Scientist: How does a binder cover a surface where greasy side chains sit among acids and bases? That is the problem posed by this bacterial spore germination immunoglobulin-like domain-containing protein.

The target: MKPQGKRRICMLAGLLVLLATACRPDAARDAGSIAEAHRPDLVPLVRAMPTSSMDEPLAVEFDVDVPSRNSSPTLMIGIRVNRTDDVPALEALVDVQASGLQANVSMARLESGGWKDVPLLRLESIIGEPARTIPIPADGRITSAWLDDADVLALQNAGLERPGDTYAQLAFAWARNPSPGRYRVEVQLHSPLTQLDPYHPELLIAYLRRPK

The starting 94-residue minibinder: GFKKIMDEVYALQTPAAQAEHRRLLANFKEAVREFRKDKDDLDLHRQLAAQRWNFLAHLLKQMRAHEGDPEAQAFFLEALKMLHESFQNAEVDD

Backbone model:
């Protein structure tokens, strides 16, 4: 870990104050790189997300641009976890699917007349039957989440993945081929996902990876 | 690769679990074949994700059923990892 050790070497008057406060974790330094190279409100993005039941929605406003060549034109909204050491995180994700998810999710695009709702899709899967993508109702209610694969190259290029770590993604909803523009997503959990807490869960909004 | 590790974990299972393993593996392979015909088809993409998830849940259940057998759990762990990553890499060996 960190043995950083030499913070004290930058001790000029103004720099003394910066160095005293610059004892930041590696995650903060990675976030600083993101701010320098990638806008924090541009897809792909991650945000802190409570895993308890929510009294009010978590709302995120952001820009969507065209997908990269390595992306599907399908945007996922979901949770990302760190799974570097692997099986316990996968067990937690399987347990979330088995328990079900109770949440509301909505998405809107900013247009000249105000915010216009964007259709969202969810997956319905019954063992032994074809999976179906179906519309999320107007009230935004969802009851399931789904292991999925965000465009990892885009996340890496945005500085959103730590070197040496691996991640897994659990999708609540998808938007098909959103046009570039300014968007808002709201997510409100009604059932807890606290089994994910050891794996550093974050809200993720990202294009899916296009399989080769 | 994939076939070898799946054969190894298959051999560790009871006959009832083997029957379920065969069914889920066949469903997953079918979903892979259908998806490869049209990689832009969202429904086929979601079907592949669904069948990977169903098979992954089975392997995890089997790993739990072998609690206290570290060698068996190591084989299931390798199978879980390979299955989880197969979709990300678009590779499935027969």
């Amino acid at each position: 870990m960190k043995p950083q050790g030499k913070r004290r070497i930058c001790m000029l008057a103004g720099l003394l104050v910066l160095l005293a406060t610059a004892c930041r974790p590696d995650a903060a330094r990675d976030a600083g790189s993101i701010a320098e190279a990638h806008r924090p409100d541009l897809v792909p993005l991650v945000r802190a997300m409570p895993t308890s039941s929510m009294d009010e929605p978590l709302a995120v406003e952001f820009d969507v641009d065209v997908p990269s060549r390595n992306s599907s034109p399908t945007l996922m909204i979901g949770i990302r976890v760190n799974r570097t050491d692997d099986v316990p995180a996968l067990e937690a994700l399987v347990d979330v699917q088995a328990s079900g998810l109770q949440a509301n999710v909505s998405m809107a695009r900013l247009e000249s007349g105000g915010w216009k709702d964007v259709p969202l899709l969810r997956l319905e899967s019954i063992i032994g039957e074809p999976a179906r993508t179906i519309p999320i109702p107007a009230d935004g209610r969802i009851t399931s989440a789904w292991l999925d694969d965000a465009d990892v190259l885009a996340l890496q290029n945005a500085g959103l993945e730590r070197p040496g770590d691996t991640y897994a993604q659990l999708a609540f909803a998808w938007a098909r081929n959103p046009s570039p523009g300014r968007y808002r997503v709201e997510v409100q959990l009604h059932s807890p996902l606290t089994q994910l807490d050891p794996y550093h869960p974050e809200l993720l909004i990202a294009y899916l990876r296009r399989p080769k | 690769g994939f076939k070898k590790i799946m054969d190894e974990v298959y051999a560790l299972q009871t006959p009832a679990a083997q029957a379920e393993h065969r069914r889920l593996l066949a469903n997953f392979k079918e979903a892979v074949r259908e998806f490869r015909k049209d990689k832009d088809d969202l429904d086929l993409h979601r079907q592949l994700a669904a069948q990977r998830w169903n098979f992954l849940a089975h392997l995890l259940k089997q790993m739990r059923a072998h609690e206290g057998d570290p060698e068996a759990q190591a084989f299931f762990l390798e199978a879980l990892k390979m299955l989880h990553e197969s979709f990300q890499n678009a590779e499935v060996d027969d």

Colleague: It has to bury nonpolar patches while leaving charges paired or exposed to water. These structures and binding effects are computed, not measured, and may be mistaken.

Scientist: Each round mutates the best design so far, the parent. What does F87L do in the binder's helix 4?

Colleague: Computed binding is essentially unchanged, so F87 stays. Leucine gives up packing against target D149 but keeps the hydrogen bond to target R209, which uses the binder's backbone.

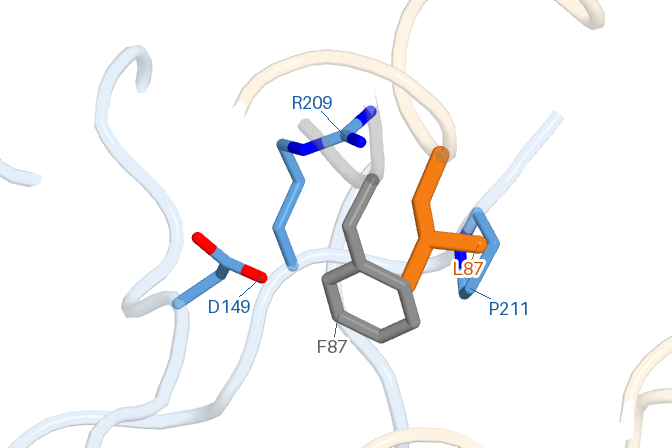
F87L near target D149, R209 and P211, with the old side chain gray, the new one orange and target residues blue. Dashes in these pictures mark polar contacts in a single prediction; the text goes by what most predictions agree on, which may be fewer bonds.

Scientist: And R23V in helix 2, with N54L in helix 3?

Colleague: The pair ranks about level and is dropped. Valine loses a glancing contact with target G128, while position 54 goes from grazing target S125 to lying against W146. Losses elsewhere may offset that nonpolar contact.

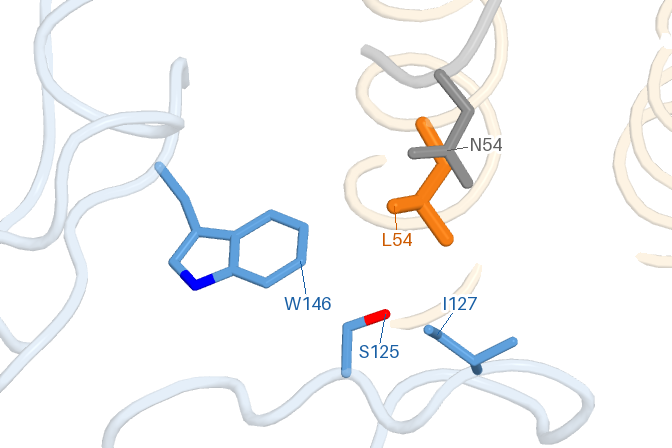
N54L near target S125, I127 and W146.

Scientist: What about R46K and W53T, both in helix 3?

Colleague: A large predicted gain, and both carry forward. Lysine keeps the salt bridge to target D148 and contact with L123 and W174, losing T133. Threonine retains only target Q97 and L147 from tryptophan's broad footprint. Perhaps the bigger residues crowd the interface, but neither mutation can be credited alone.

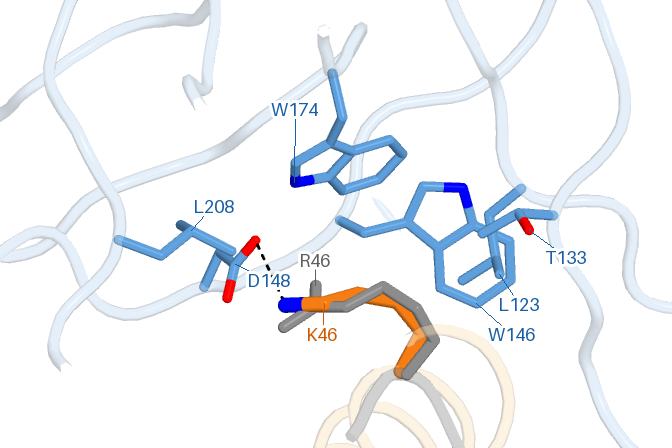
R46K near target L123, T133, D148 and W174.

Scientist: How does K46W fare with K39Y, in the loop before helix 3?

Colleague: It ranks worse, so the parent stands. Tryptophan touches more of the target, including W146, but forfeits the D148 salt bridge. Tyrosine trades a hydrogen bond to target K212's backbone for packing against P211. Added bulk may be poor compensation for those polar bonds.

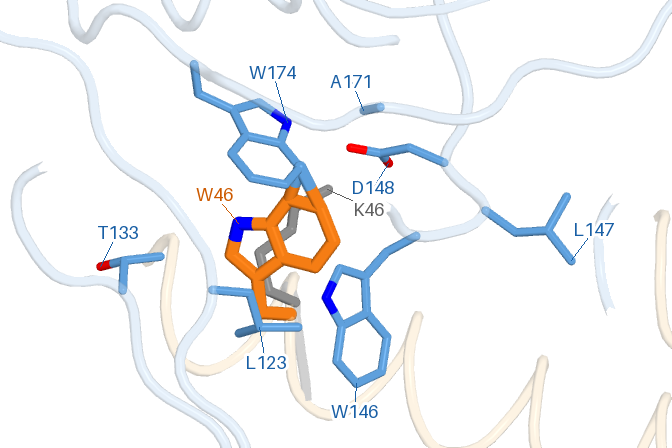
K46W near target W146, D148 and W174.

Scientist: What happens with L77K in helix 4?

Colleague: Computed binding goes up, and K77 joins the parent. Leucine only grazes target V87, whereas lysine rests against it, plausibly using its long hydrocarbon stem. Binder L56 and H84 also gain contact with target L90.

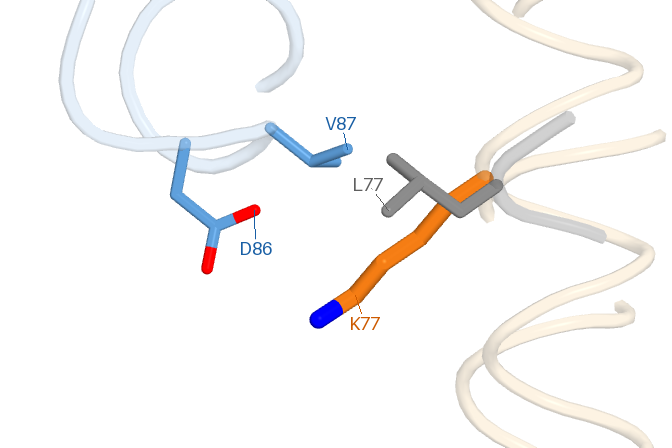
L77K near target D86 and V87.

Scientist: And Q88Y, farther along that helix?

Colleague: There is no appreciable predicted change, so Q88 remains. Glutamine contacts target R209, and tyrosine adds R210, P211 and a hydrogen bond to D149. However, binder F87 loses D149, so the neighbors may be competing for it.

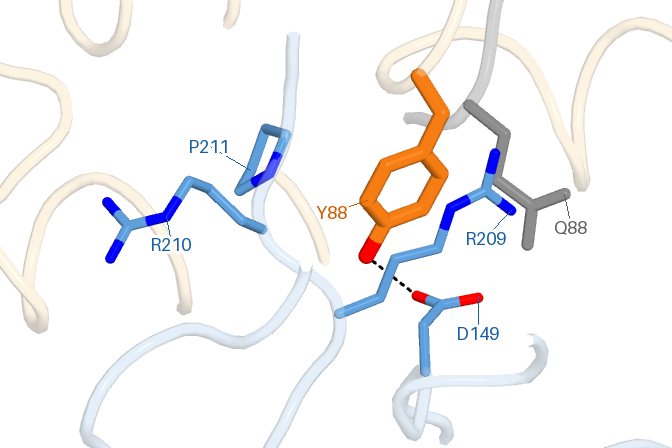
Q88Y near target D149, R209, R210 and P211.

Scientist: What if a round combines K39Y with L42V and R64E in helix 3?

Colleague: That is predicted to diminish binding, and none is kept. Tyrosine reaches target R210 and P211, but the shorter valine loses target T74 and R176. Reversing the charge at 64 removes the salt bridge to target E91. Either loss could contribute.

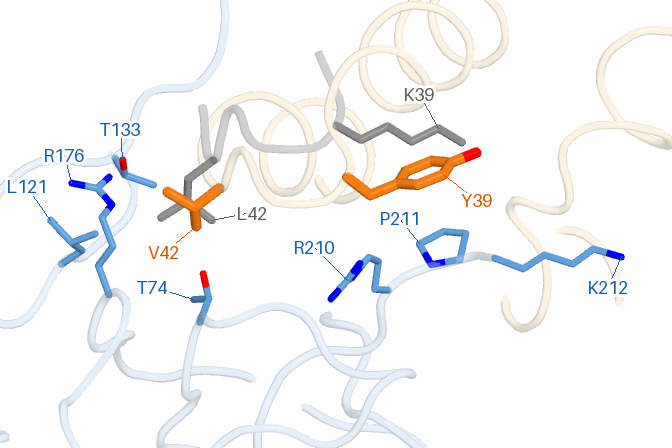
L42V and K39Y near target T74, T133, R176, R210 and P211.

Scientist: What does Q47N do in helix 3?

Colleague: Computed binding goes down, so the parent keeps Q47. The shorter amide still meets target P130 and hydrogen-bonds to A131's backbone, even adding packing there. Those contacts don't explain the result, though binder H45, T53 and L56 each lose a contact elsewhere.

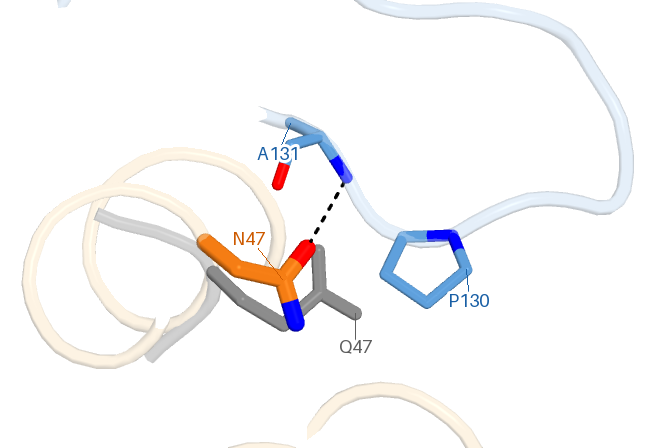
Q47N near target P130 and A131.

Scientist: And Q47L together with F87Q?

Colleague: They rank far worse and are discarded. Leucine's side chain cannot hydrogen-bond to target A131, and glutamine only skims target D149 and P211, where phenylalanine sits snugly. Loosening two separate patches at once may explain the size of the drop.

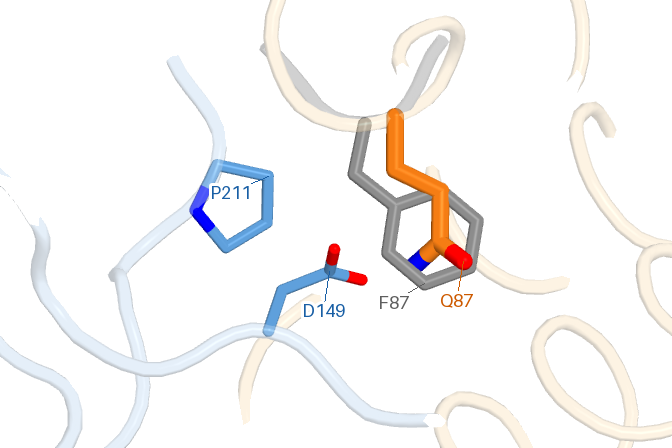
F87Q near target D149 and P211.

Scientist: How about R52Y in helix 3?

Colleague: It is predicted to boost binding and enters the parent. The salt bridge to target D149 gives way to a faint touch on L147, which hardly explains a gain. Binder K39 does acquire a hydrogen bond to target P211's backbone, and packing shifts around target L90 and V94.

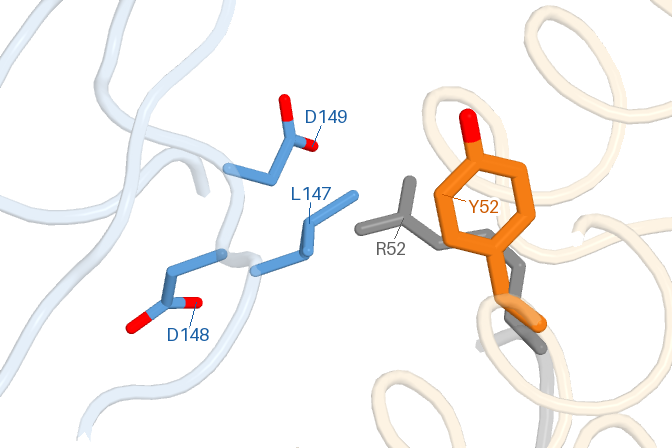
R52Y near target L147, D148 and D149.

Scientist: What comes of K46A, Q47N and L56T, all on that helix?

Colleague: A predicted gain, and all three are kept. Alanine gives up the target D148 salt bridge and touches R132 and W174. Binder H45 now hydrogen-bonds to D148 and, with binder L42, packs against W174, perhaps using the vacated room. N47 retains the bond to target A131, while T56 keeps target L90 and swaps V94 for L147. Since Q47N alone ranks worse, its effect may be outweighed or depend on its neighbors.

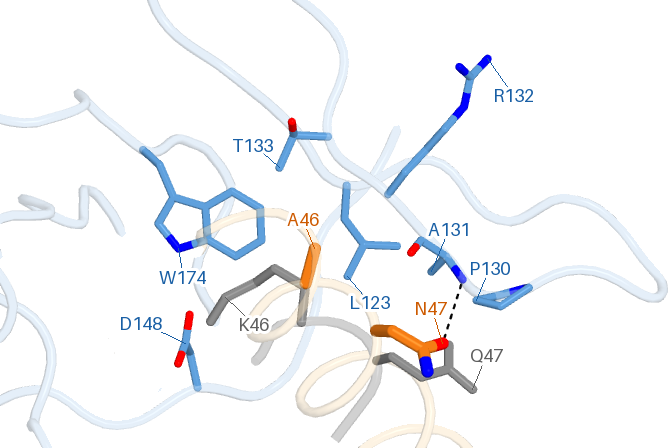
K46A and Q47N near target P130, A131, R132, D148 and W174.

Scientist: And Y52I, K77R and F87L?

Colleague: The combination ranks worse, leaving the parent intact. Y52 by now lies against target L147, a contact isoleucine loses. Arginine only brushes target V87, and L87 loses both packing and the backbone hydrogen bond with target R209. Their shares can't be separated.

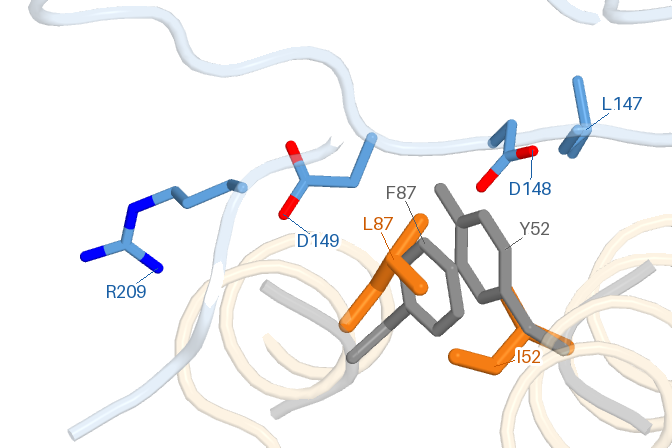
F87L and Y52I near target L147, D148, D149 and R209.

Scientist: What about M63Y in helix 3, with G68D in the following loop?

Colleague: Computed binding holds steady, and neither is adopted. Tyrosine covers target V87 as methionine does, and position 68 makes no lasting target contact either way.

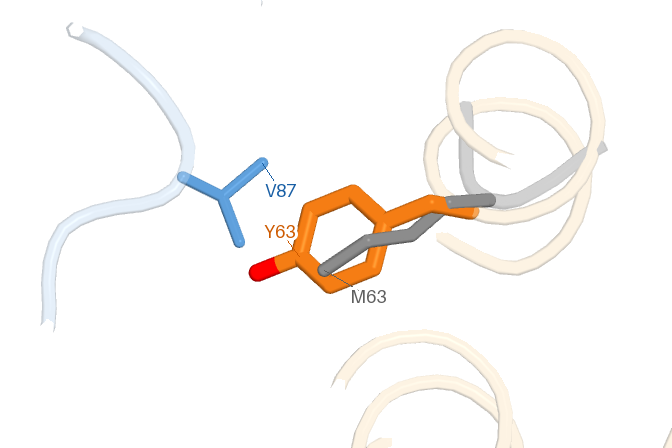
M63Y near target V87.

Scientist: How does H84K fare in helix 4?

Colleague: It ranks about the same, so H84 stays. A hydrogen bond to target D149 is replaced by one to Y167's backbone, with lysine close to the like-charged target R83. Binder Q88 picks up D149, possibly compensating.

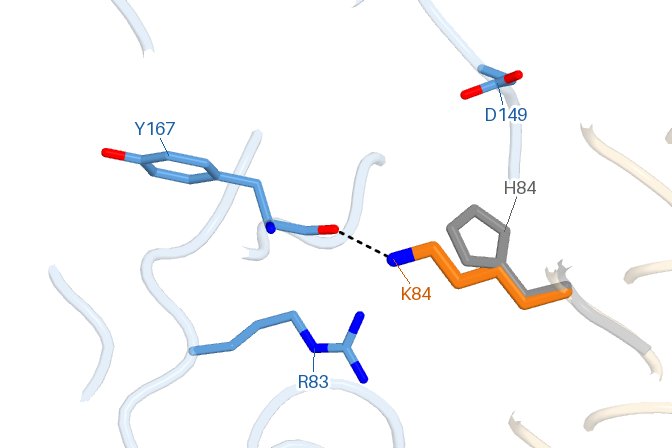
H84K near target R83, D149 and Y167.

Scientist: And R36V in helix 2, L60W in helix 3, and F87R?

Colleague: A predicted loss, so none carries forward. Valine drops the hydrogen bond to target K212's backbone, and tryptophan leaves target L90 and V94 for V87. Arginine forms a salt bridge with target D148 but loses R209. The new charge pair apparently cannot offset the rest.

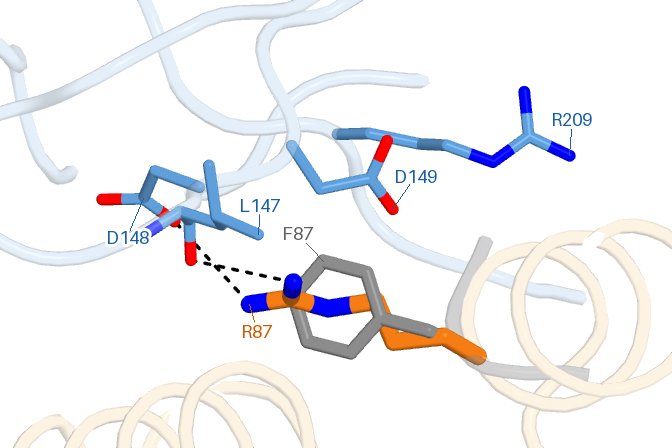
F87R near target L147, D148, D149 and R209.

Scientist: Which design comes out best overall?

Colleague: The one carrying R46A, Q47N, R52Y, W53T, L56T and L77K. It ranks far better than the start, and its interface is confidently predicted.

Its sequence: GFKKIMDEVYALQTPAAQAEHRRLLANFKEAVREFRKDKDDLDLHANLAAQYTNFTAHLLKQMRAHEGDPEAQAFFKEALKMLHESFQNAEVDD

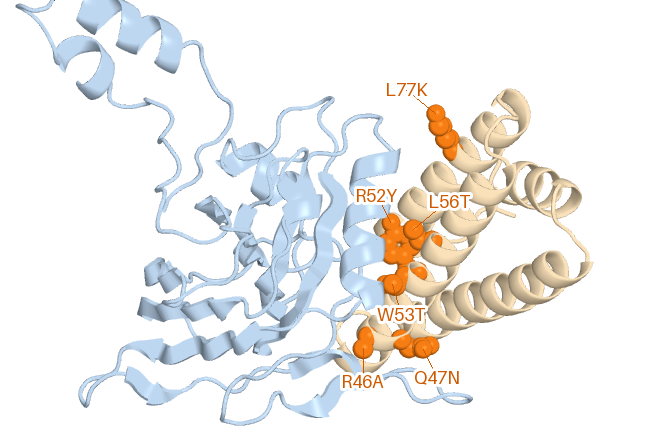
The final complex, with the target pale blue, the binder pale orange and side chains that differ from the start as orange spheres.

Scientist: So what does this target want from a binder?

Colleague: The predictions favor an interface carried by helix 3. That means compact residues at binder 46 and 53 and threonine at 56, though all are tested only in combinations. H45 serves target D148, an amide at 47 bonds to target A131, and tyrosine at 52 meets target L147. Leucines at 42 and 60 supply packing, while R64 pairs with target E91. From helix 4, K77 reaches target V87, and position 87 appears to suit a nonpolar side chain.

Judging from combined mutations, avoid tryptophan at 46 or 60, tyrosine at 39, leucine at 47, an acid at 64, and glutamine or arginine at 87. Extra contacts or salt bridges do not by themselves ensure better computed binding.